User: The target is a phosphate transport regulator from Bacillales: MIFNRSKDSVFYHTLVEAASNIVEAMQLFRQNVETLQHKEDYAEKLKDLENKGDEFTHILIRELNSTFVTPMDREDIKELAIKLDDILDGVEACASRFVYYNVEKTTPYLMQFAELLEKVAEHLQEAFIALQKREFPTIQNLVVEINLVENQADRLMRQSVGSLFEEQKDPVELIKMKELYEKLEGVTDSAEDLADVLESVVMKYA

The starting binder is this nanobody: DVQLQESGGGLVQAGGSLRLSCAASGSTSGIFSMGWWRQAPGKEREFVARIDHRLNTYLADSVKGRFTISIDSAENTLALQMNRLKPEDTAVYYCFASDGLYYWGQGTQVTVSS

The two are predicted to dock like this:
Amino acid sequence: MIFNRSKDSVFYHTLVEAASNIVEAMQLFRQNVETLQHKEDYAEKLKDLENKGDEFTHILIRELNSTFVTPMDREDIKELAIKLDDILDGVEACASRFVYYNVEKTTPYLMQFAELLEKVAEHLQEAFIALQKREFPTIQNLVVEINLVENQADRLMRQSVGSLFEEQKDPVELIKMKELYEKLEGVTDSAEDLADVLESVVMKYA
Amino acid sequence: DVQLQESGGGLVQAGGSLRLSCAASGSTSGIFSMGWWRQAPGKEREFVARIDHRLNTYLADSVKGRFTISIDSAENTLALQMNRLKPEDTAVYYCFASDGLYYWGQGTQVTVSS
Repeated sequence: MIFNRSKDSVFYHTLVEAASNIVEAMQLFRQNVETLQHKEDYAEKLKDLENKGDEFTHILIRELNSTFVTPMDREDIKELAIKLDDILDGVEACASRFVYYNVEKTTPYLMQFAELLEKVAEHLQEAFIALQKREFPTIQNLVVEINLVENQADRLMRQSVGSLFEEQKDPVELIKMKELYEKLEGVTDSAEDLADVLESVVMKYA
Repeated sequence: DVQLQESGGGLVQAGGSLRLSCAASGSTSGIFSMGWWRQAPGKEREFVARIDHRLNTYLADSVKGRFTISIDSAENTLALQMNRLKPEDTAVYYCFASDGLYYWGQGTQVTVSS
């Protein structure tokens, strides 16, 4: 009898489900940002997805504590789970701020961040599917793509904040939007950190 | 680099129609969405419509049912069909294309007279 096969499937399956949950969250975030006319409803939906992500994290940690031989280093599984949660927490935090900052109008910068976040989420989902299938060269290519998206997001953050200091005359609106742009770039930073962990995993087991 | 050229703007009476076009040239292979924003005098840019690489379309509530966005992938051209135009639709219409960052056209003026 080969022990740990069903446990290995649980770890990979749960990681893929968590990544798929992030794709759904980024799709909802993009839809919200396109109009901001239903921001309370979207904030509730994103909070539900954040709670679902917490459940996946809990499953991973519980299985680590009950599993003798794991499919990869325990610290790598923990770090993957933490970074997946950070991404989802970050986008939910932005959606809730649209509500309590009362952000009424979208901007081209918000739309660009939303598109970048959706693209990086799709790359992450593909990377975890490839990890489950042990398609390591695919993961290496996706890590490159994720790093490129983060570079674009960093540049976008600098452009958007620069534009605020040049054009925004209301310091309250400047503070609100600066925080949101920086936080959205921070979500892509978390995605890049996750890709780094994936690359480290590939190097250990390729 | 992506270059965008809008055309089809002009003066039209309320209730009339216009069709805007946006031609994309240059390094277009990475573009995954295109669309339109508009800017009325003294106002900030306002989202109008977007189409993604899967051909899903998204329109602002103010133009739903009146505007249609489409793309001719063979020509690398984006179109915005604007029907039942209102004076409130008067603006400069800017085409955009996105590879994650926006490339903007120069804009085309649409003026709707009452």

How does it sit on the target?

Model: It lies across a mostly helical surface. All structures and binding effects here are computed, not measured, and may be mistaken. Numbering is sequential along each chain, with no antibody scheme.

The target's Glu115 meets binder residues Phe32 in CDR1, Arg50 in CDR2, and Ser98 and Tyr102 in CDR3. CDR2 also reaches the target's Arg30 and Glu34, while CDR3 extends to Gln112, Gln152 and Leu156. The framework's Trp37 and Trp104 rest around the target's Pro108. Each trial mutates the template, meaning the best binder so far.

User: How does a variant with tyrosine 58 to arginine and aspartate 99 to glutamate fare against the starting design?

Model: It is predicted to fare better. Tyr58 lies against the target's Arg30 and Glu34, whereas Arg58 touches Gln31 and forms a salt bridge with Glu34, which may outweigh repulsion from Arg30. Glu99 keeps the backbone hydrogen bond to the target's Gln152, and the binder's Tyr102 loses contact with Pro108. Neither mutation can be credited alone, and both enter the template.

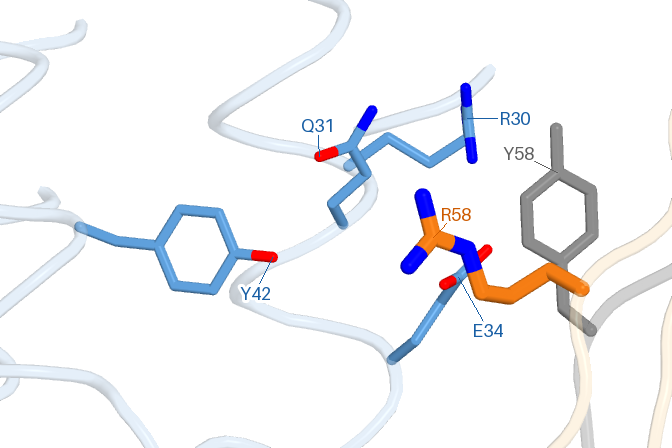
Tyrosine 58 to arginine, old side chain gray and new orange, with the target's Arg30, Gln31 and Glu34 in blue. Only one of the repeated predictions is pictured each time, with dashes for its possible hydrogen bonds; the discussion ignores those that don't recur across predictions.

User: Is binding lost with leucine 101 to phenylalanine and tyrosine 102 to histidine?

Model: Yes, predicted binding declines sharply. In the template, Leu101 rests on the target's Leu156, and Tyr102 holds Gln112 through packing and a backbone hydrogen bond. The variant cannot be placed reliably, so its contacts are unknown.

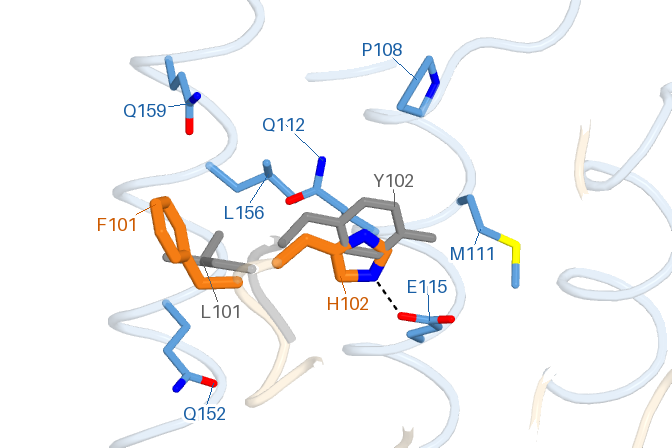
Leucine 101 to phenylalanine and tyrosine 102 to histidine, near the target's Gln112 and Leu156.

User: Is binding impaired by leucine 101 to tyrosine?

Model: Yes, it is predicted to be impaired. Tyr101 contacts the target's Gln159 instead of Leu156. Giving up a hydrophobic pairing of two leucines for a polar neighbor is probably a poor exchange.

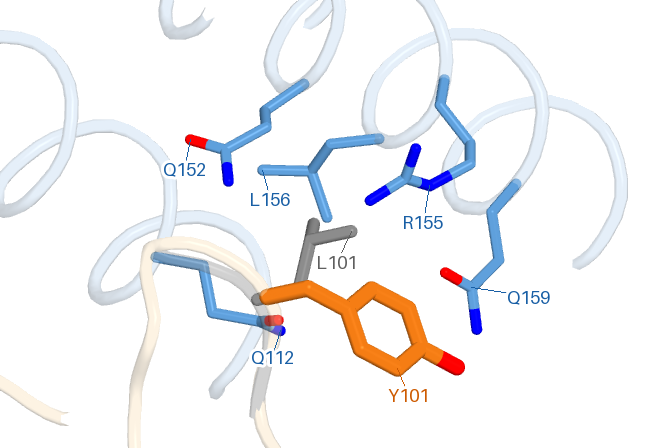
Leucine 101 to tyrosine, with the target's Leu156 and Gln159.

User: Assuming the leucine 101 to alanine variant were built, would it beat the template?

Model: Probably not; it is expected to fall far short, and no dependable binding mode emerges. Alanine's methyl group is likely too short to replace leucine against the target's Leu156.

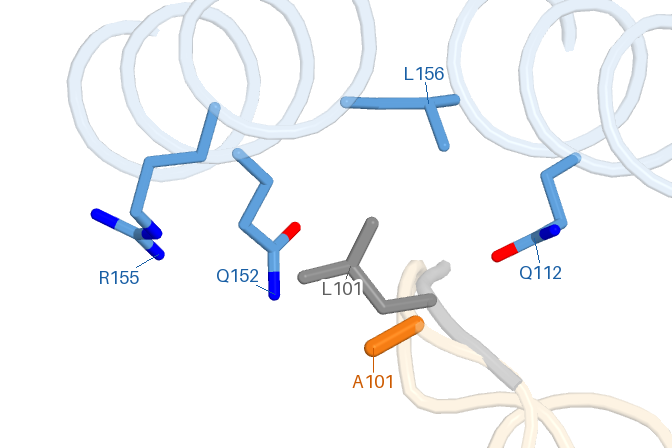
Leucine 101 to alanine, with the target's Gln152 and Leu156.

User: Which direction does binding move with arginine 50 to proline?

Model: Downward, in the prediction. Arg50 forms a salt bridge with the target's Glu115, despite lying against the positive Arg30. Pro50 only grazes Arg30 and Glu34. Losing the bridge seems to cost more than relieving the repulsion gains, and proline may also strain the strand.

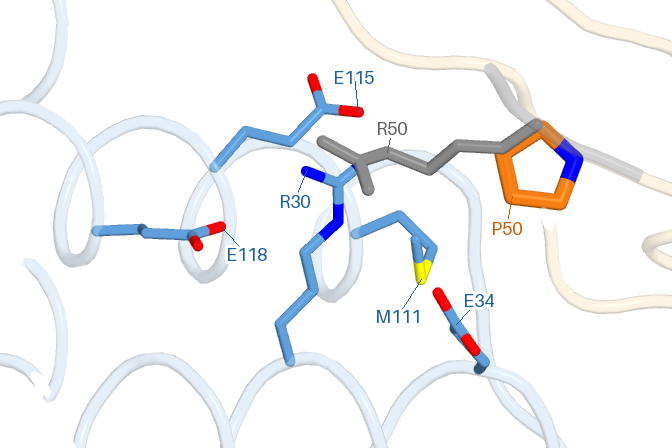
Arginine 50 to proline, with the target's Arg30, Glu34 and Glu115.

User: Briefly, how does arginine 50 to lysine with leucine 101 to histidine fare against the template?

Model: It is predicted to fare far worse, with no trustworthy placement. Lysine keeps the charge but may not reproduce arginine's bridge to the target's Glu115, and histidine is a more polar partner for Leu156. Either could be responsible.

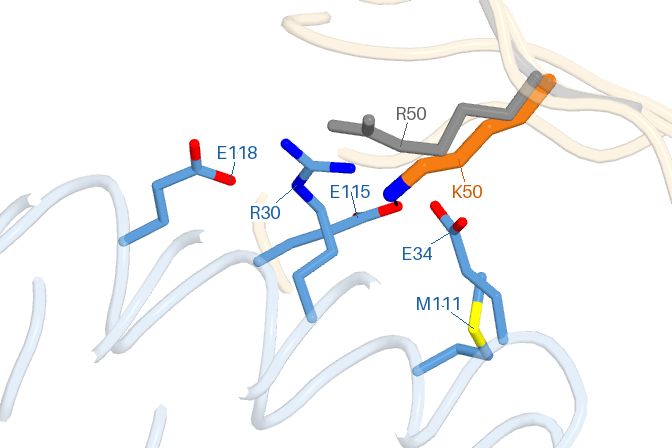
Arginine 50 to lysine, with the target's Arg30, Glu34 and Glu115.

User: Is binding lost with serine 33 to tyrosine and phenylalanine 96 to tryptophan?

Model: Yes, modelled binding drops steeply. Ser33 hydrogen-bonds to the target's Glu115, which Phe96 only brushes. Larger side chains might crowd that glutamate, but the variant's position is too uncertain to tell.

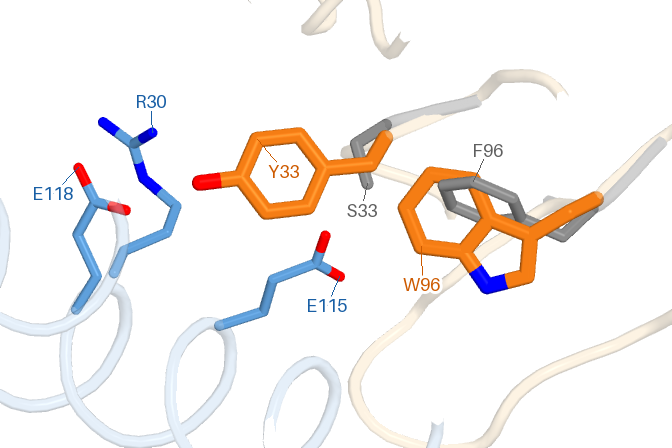
Serine 33 to tyrosine and phenylalanine 96 to tryptophan, laid onto the template's pose beside the target's Glu115.

User: Is binding impaired by serine 33 to glycine and leucine 101 to isoleucine?

Model: Yes, computed binding is impaired. Gly33 has no hydroxyl for the target's Glu115 and makes no lasting contact. Ile101 keeps the target's Leu156 and adds Gln152, but the binder's Glu99 loses its backbone hydrogen bond to that glutamine. The lost bonds plausibly explain the decline, though the trial does not separate the mutations.

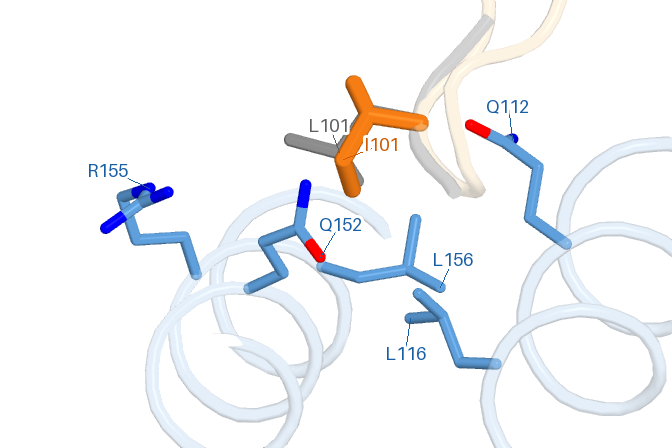
Leucine 101 to isoleucine, with the target's Gln152 and Leu156.

User: If built, would a variant with serine 98 to tyrosine and glutamate 99 to leucine beat the template?

Model: Probably not; predicted binding is much weaker. Ser98 hydrogen-bonds to the target's Glu115, and Glu99 has its backbone bond to Gln152. The variant finds no convincing arrangement, perhaps because tyrosine cannot put its hydroxyl where serine does.

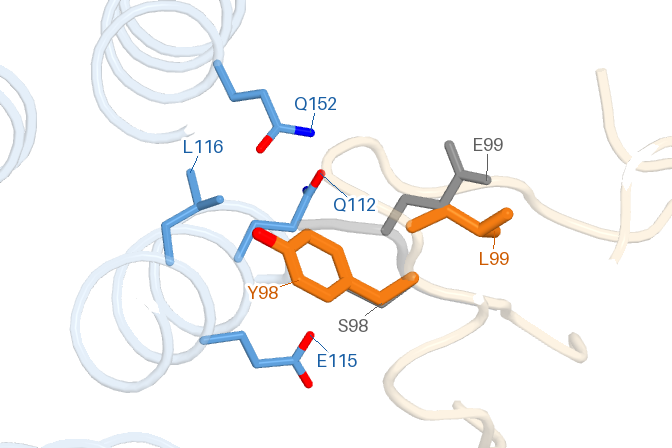
Serine 98 to tyrosine and glutamate 99 to leucine, laid onto the template's pose near the target's Glu115 and Gln152.

User: Which way does binding move with arginine 58 to tyrosine and glycine 100 to leucine?

Model: Steeply downward, as modelled. Restoring Tyr58 removes the charge that pairs with the target's Glu34, while leucine adds bulk where Gly100 skims Gln112, Leu116 and Gln152. Without a reliable structure, the cause stays open.

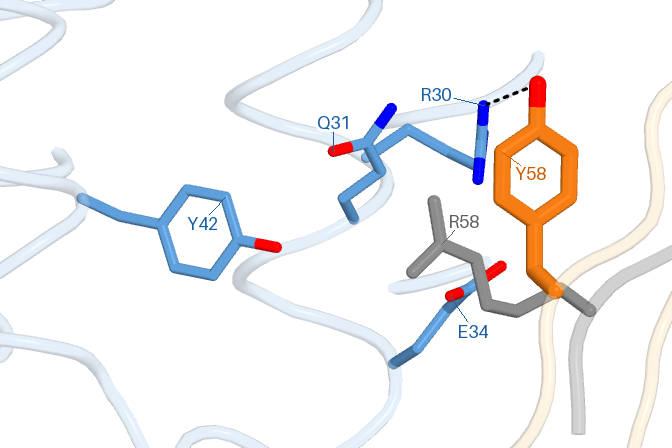
Arginine 58 to tyrosine, with the target's Arg30, Gln31 and Glu34.

User: How does leucine 101 to arginine fare compared with the template?

Model: It is predicted to fare far worse, and its placement is unresolved. A charged side chain is probably a poor substitute for leucine against the target's nonpolar Leu156, especially with the target's Arg155 nearby.

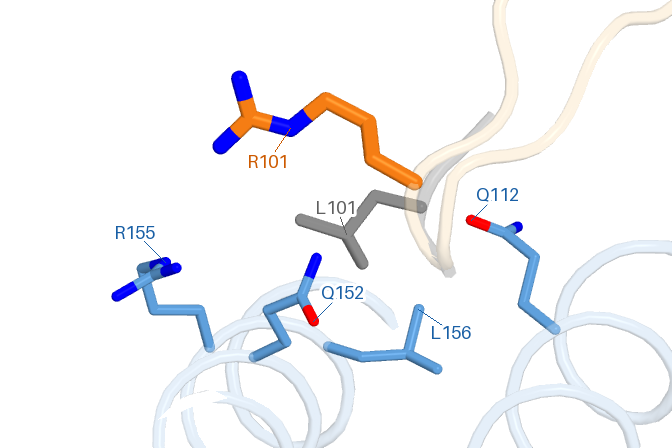
Leucine 101 to arginine, with the target's Arg155 and Leu156.

User: Is binding lost with phenylalanine 32 to tryptophan?

Model: No, the prediction shows a gain. Trp32 keeps phenylalanine's contacts with the target's Glu115 and Lys119 and extends to Glu122, so the larger ring appears to cover another turn of the helix. The binder's Glu99 also gains a backbone hydrogen bond to Lys119. Trp32 joins the template.

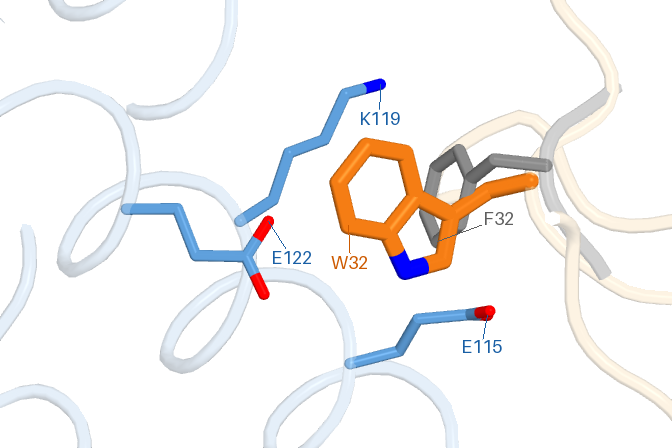
Phenylalanine 32 to tryptophan, with the target's Glu115, Lys119 and Glu122.

User: Is binding impaired by glycine 100 to isoleucine and tyrosine 102 to asparagine?

Model: Yes, severely, according to the prediction. Tyr102 lies against the target's Pro108 and Gln112, which the smaller asparagine may fail to cover. Branched isoleucine could also distort the loop at Gly100. No clear pose is available to check either idea.

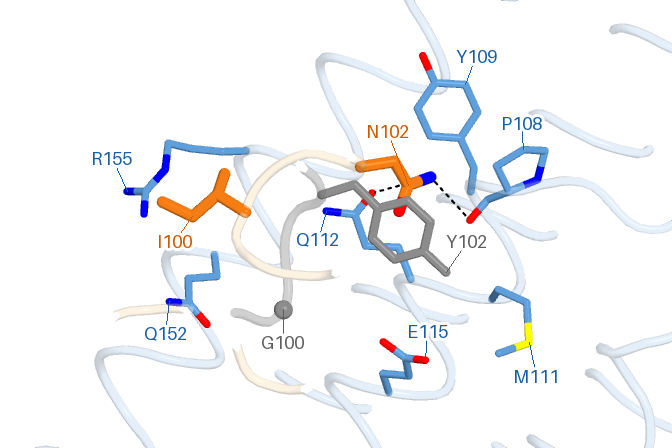
Glycine 100 to isoleucine and tyrosine 102 to asparagine, with the target's Pro108, Gln112 and Gln152.

User: Would a variant with serine 33 to asparagine and glycine 100 to alanine beat the template if it were built?

Model: Probably not; it is expected to trail by a wide margin. Asparagine may not match Ser33's hydrogen bond to the target's Glu115, and alanine adds only a methyl near Leu116 and Gln152. The variant has no settled position, so contacts cannot assign the blame.

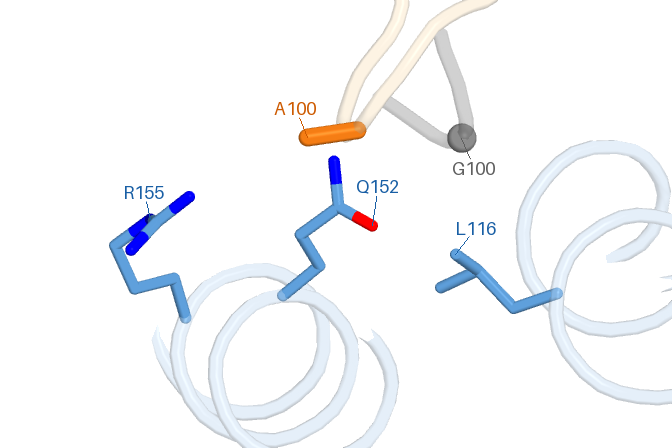
Glycine 100 to alanine, laid onto the template's pose near the target's Leu116 and Gln152.

User: Which direction does binding move with arginine 58 to serine and glycine 100 to tyrosine?

Model: Strongly upward, in the prediction. Where Gly100 makes only glancing contact, Tyr100 nestles against the target's Leu116, Lys119, Leu148, Val149 and Gln152 and hydrogen-bonds to Glu145. A ring tipped with a hydroxyl seems well suited to this hydrophobic patch with a polar rim. Ser58 trades the salt bridge with the target's Glu34 for a hydrogen bond and removes a positive charge beside Arg30.

The binder's Trp32 also gains contact with the target's Glu118, and Leu101 with Gln152, while Glu99 loses its backbone bond to Gln152. Both mutations enter the template, and their separate shares are unknown.

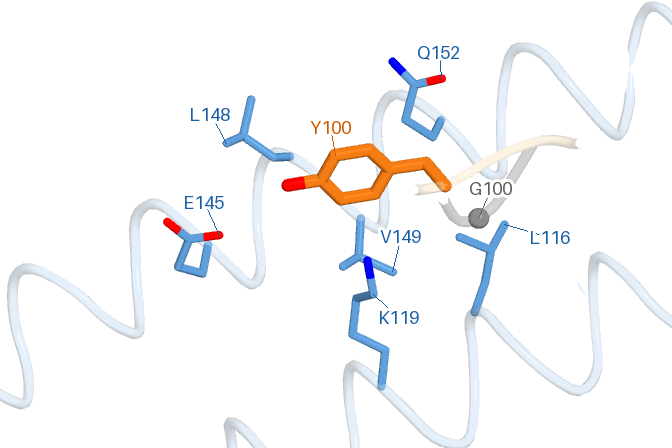
Glycine 100 to tyrosine, with the target's Leu116, Glu145, Leu148 and Val149.

User: How does histidine 53 to tyrosine with tyrosine 102 to asparagine fare against this template?

Model: It is predicted to fare much worse, with no credible placement. His53 hardly reaches the target's Glu122, whereas Tyr102 presses against Gln112 and Glu115. That makes losing Tyr102 the likelier cause, though it is not isolated.

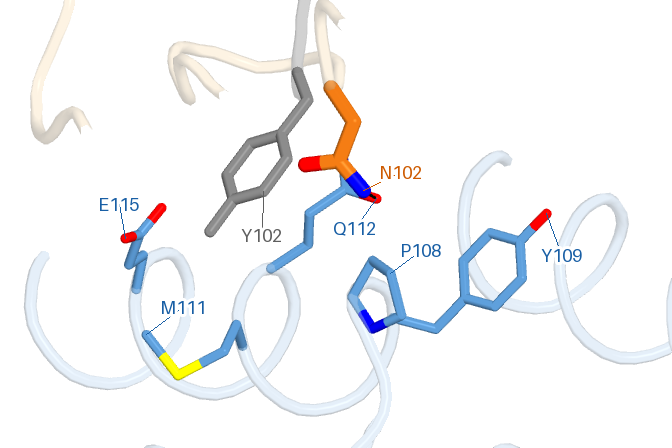
Tyrosine 102 to asparagine, with the target's Gln112 and Glu115.

User: Is binding lost with leucine 101 to tryptophan and tyrosine 102 to threonine?

Model: Yes, computed binding declines greatly. Trp101 keeps the target's Leu156 but exchanges Gln152 for Arg155 and Gln159. Thr102 still touches the target's Gln112 but loses the backbone bond and the Glu115 contact. The binder's Arg50 gains a salt bridge to Glu118, yet Ser98 loses its bond to Glu115 and Tyr100 leaves Leu116. Together, the mutations seem to unseat CDR3.

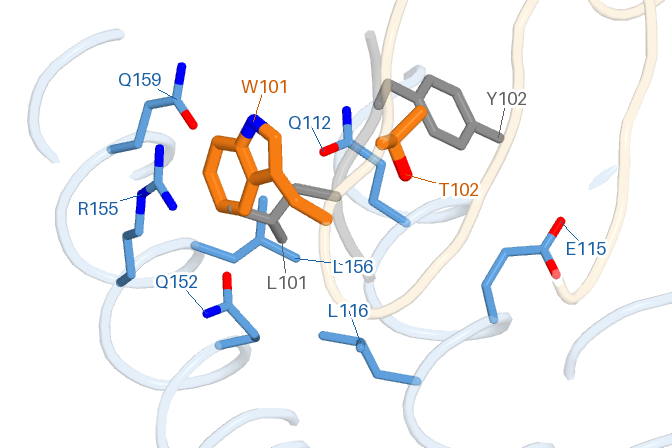
Leucine 101 to tryptophan and tyrosine 102 to threonine, with the target's Gln112, Arg155, Leu156 and Gln159.

User: Which design is best overall?

Model: The predictions favor this sequence: DVQLQESGGGLVQAGGSLRLSCAASGSTSGIWSMGWWRQAPGKEREFVARIDHRLNTSLADSVKGRFTISIDSAENTLALQMNRLKPEDTAVYYCFASEYLYYWGQGTQVTVSS

Relative to the start, it carries phenylalanine 32 to tryptophan, tyrosine 58 to serine, aspartate 99 to glutamate and glycine 100 to tyrosine. Its predicted binding is far better, and its interface is modelled with confidence.

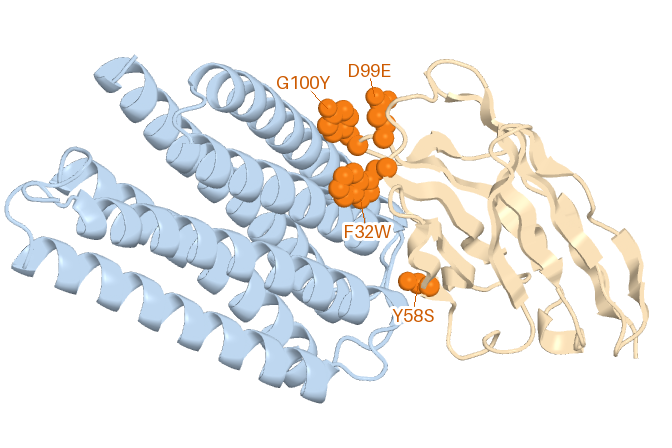
The final complex, target pale blue and binder pale orange, with side chains that differ from the start as orange spheres.

User: What does this target want from a binder?

Model: The predictions favor large aromatics in particular places: Trp32 along the target's helix from Glu115 to Glu122, and Tyr100 on the patch around Leu116, Leu148 and Val149. They also favor surrounding the target's Glu115 with the small hydroxyls of Ser33 and Ser98 and the positive charge of Arg50, and giving Glu34 a polar partner such as Ser58. Leu101 supplies a medium-sized hydrophobe for the target's Leu156, Tyr102 covers Gln112, and the framework tryptophans cover Pro108.

They disfavor proline at binder position 50 and alanine, arginine or tyrosine at 101. Replacing Ser33, Ser98 or Tyr102, or putting an aliphatic side chain at 100, also looks unfavorable, though that evidence comes only from paired mutations.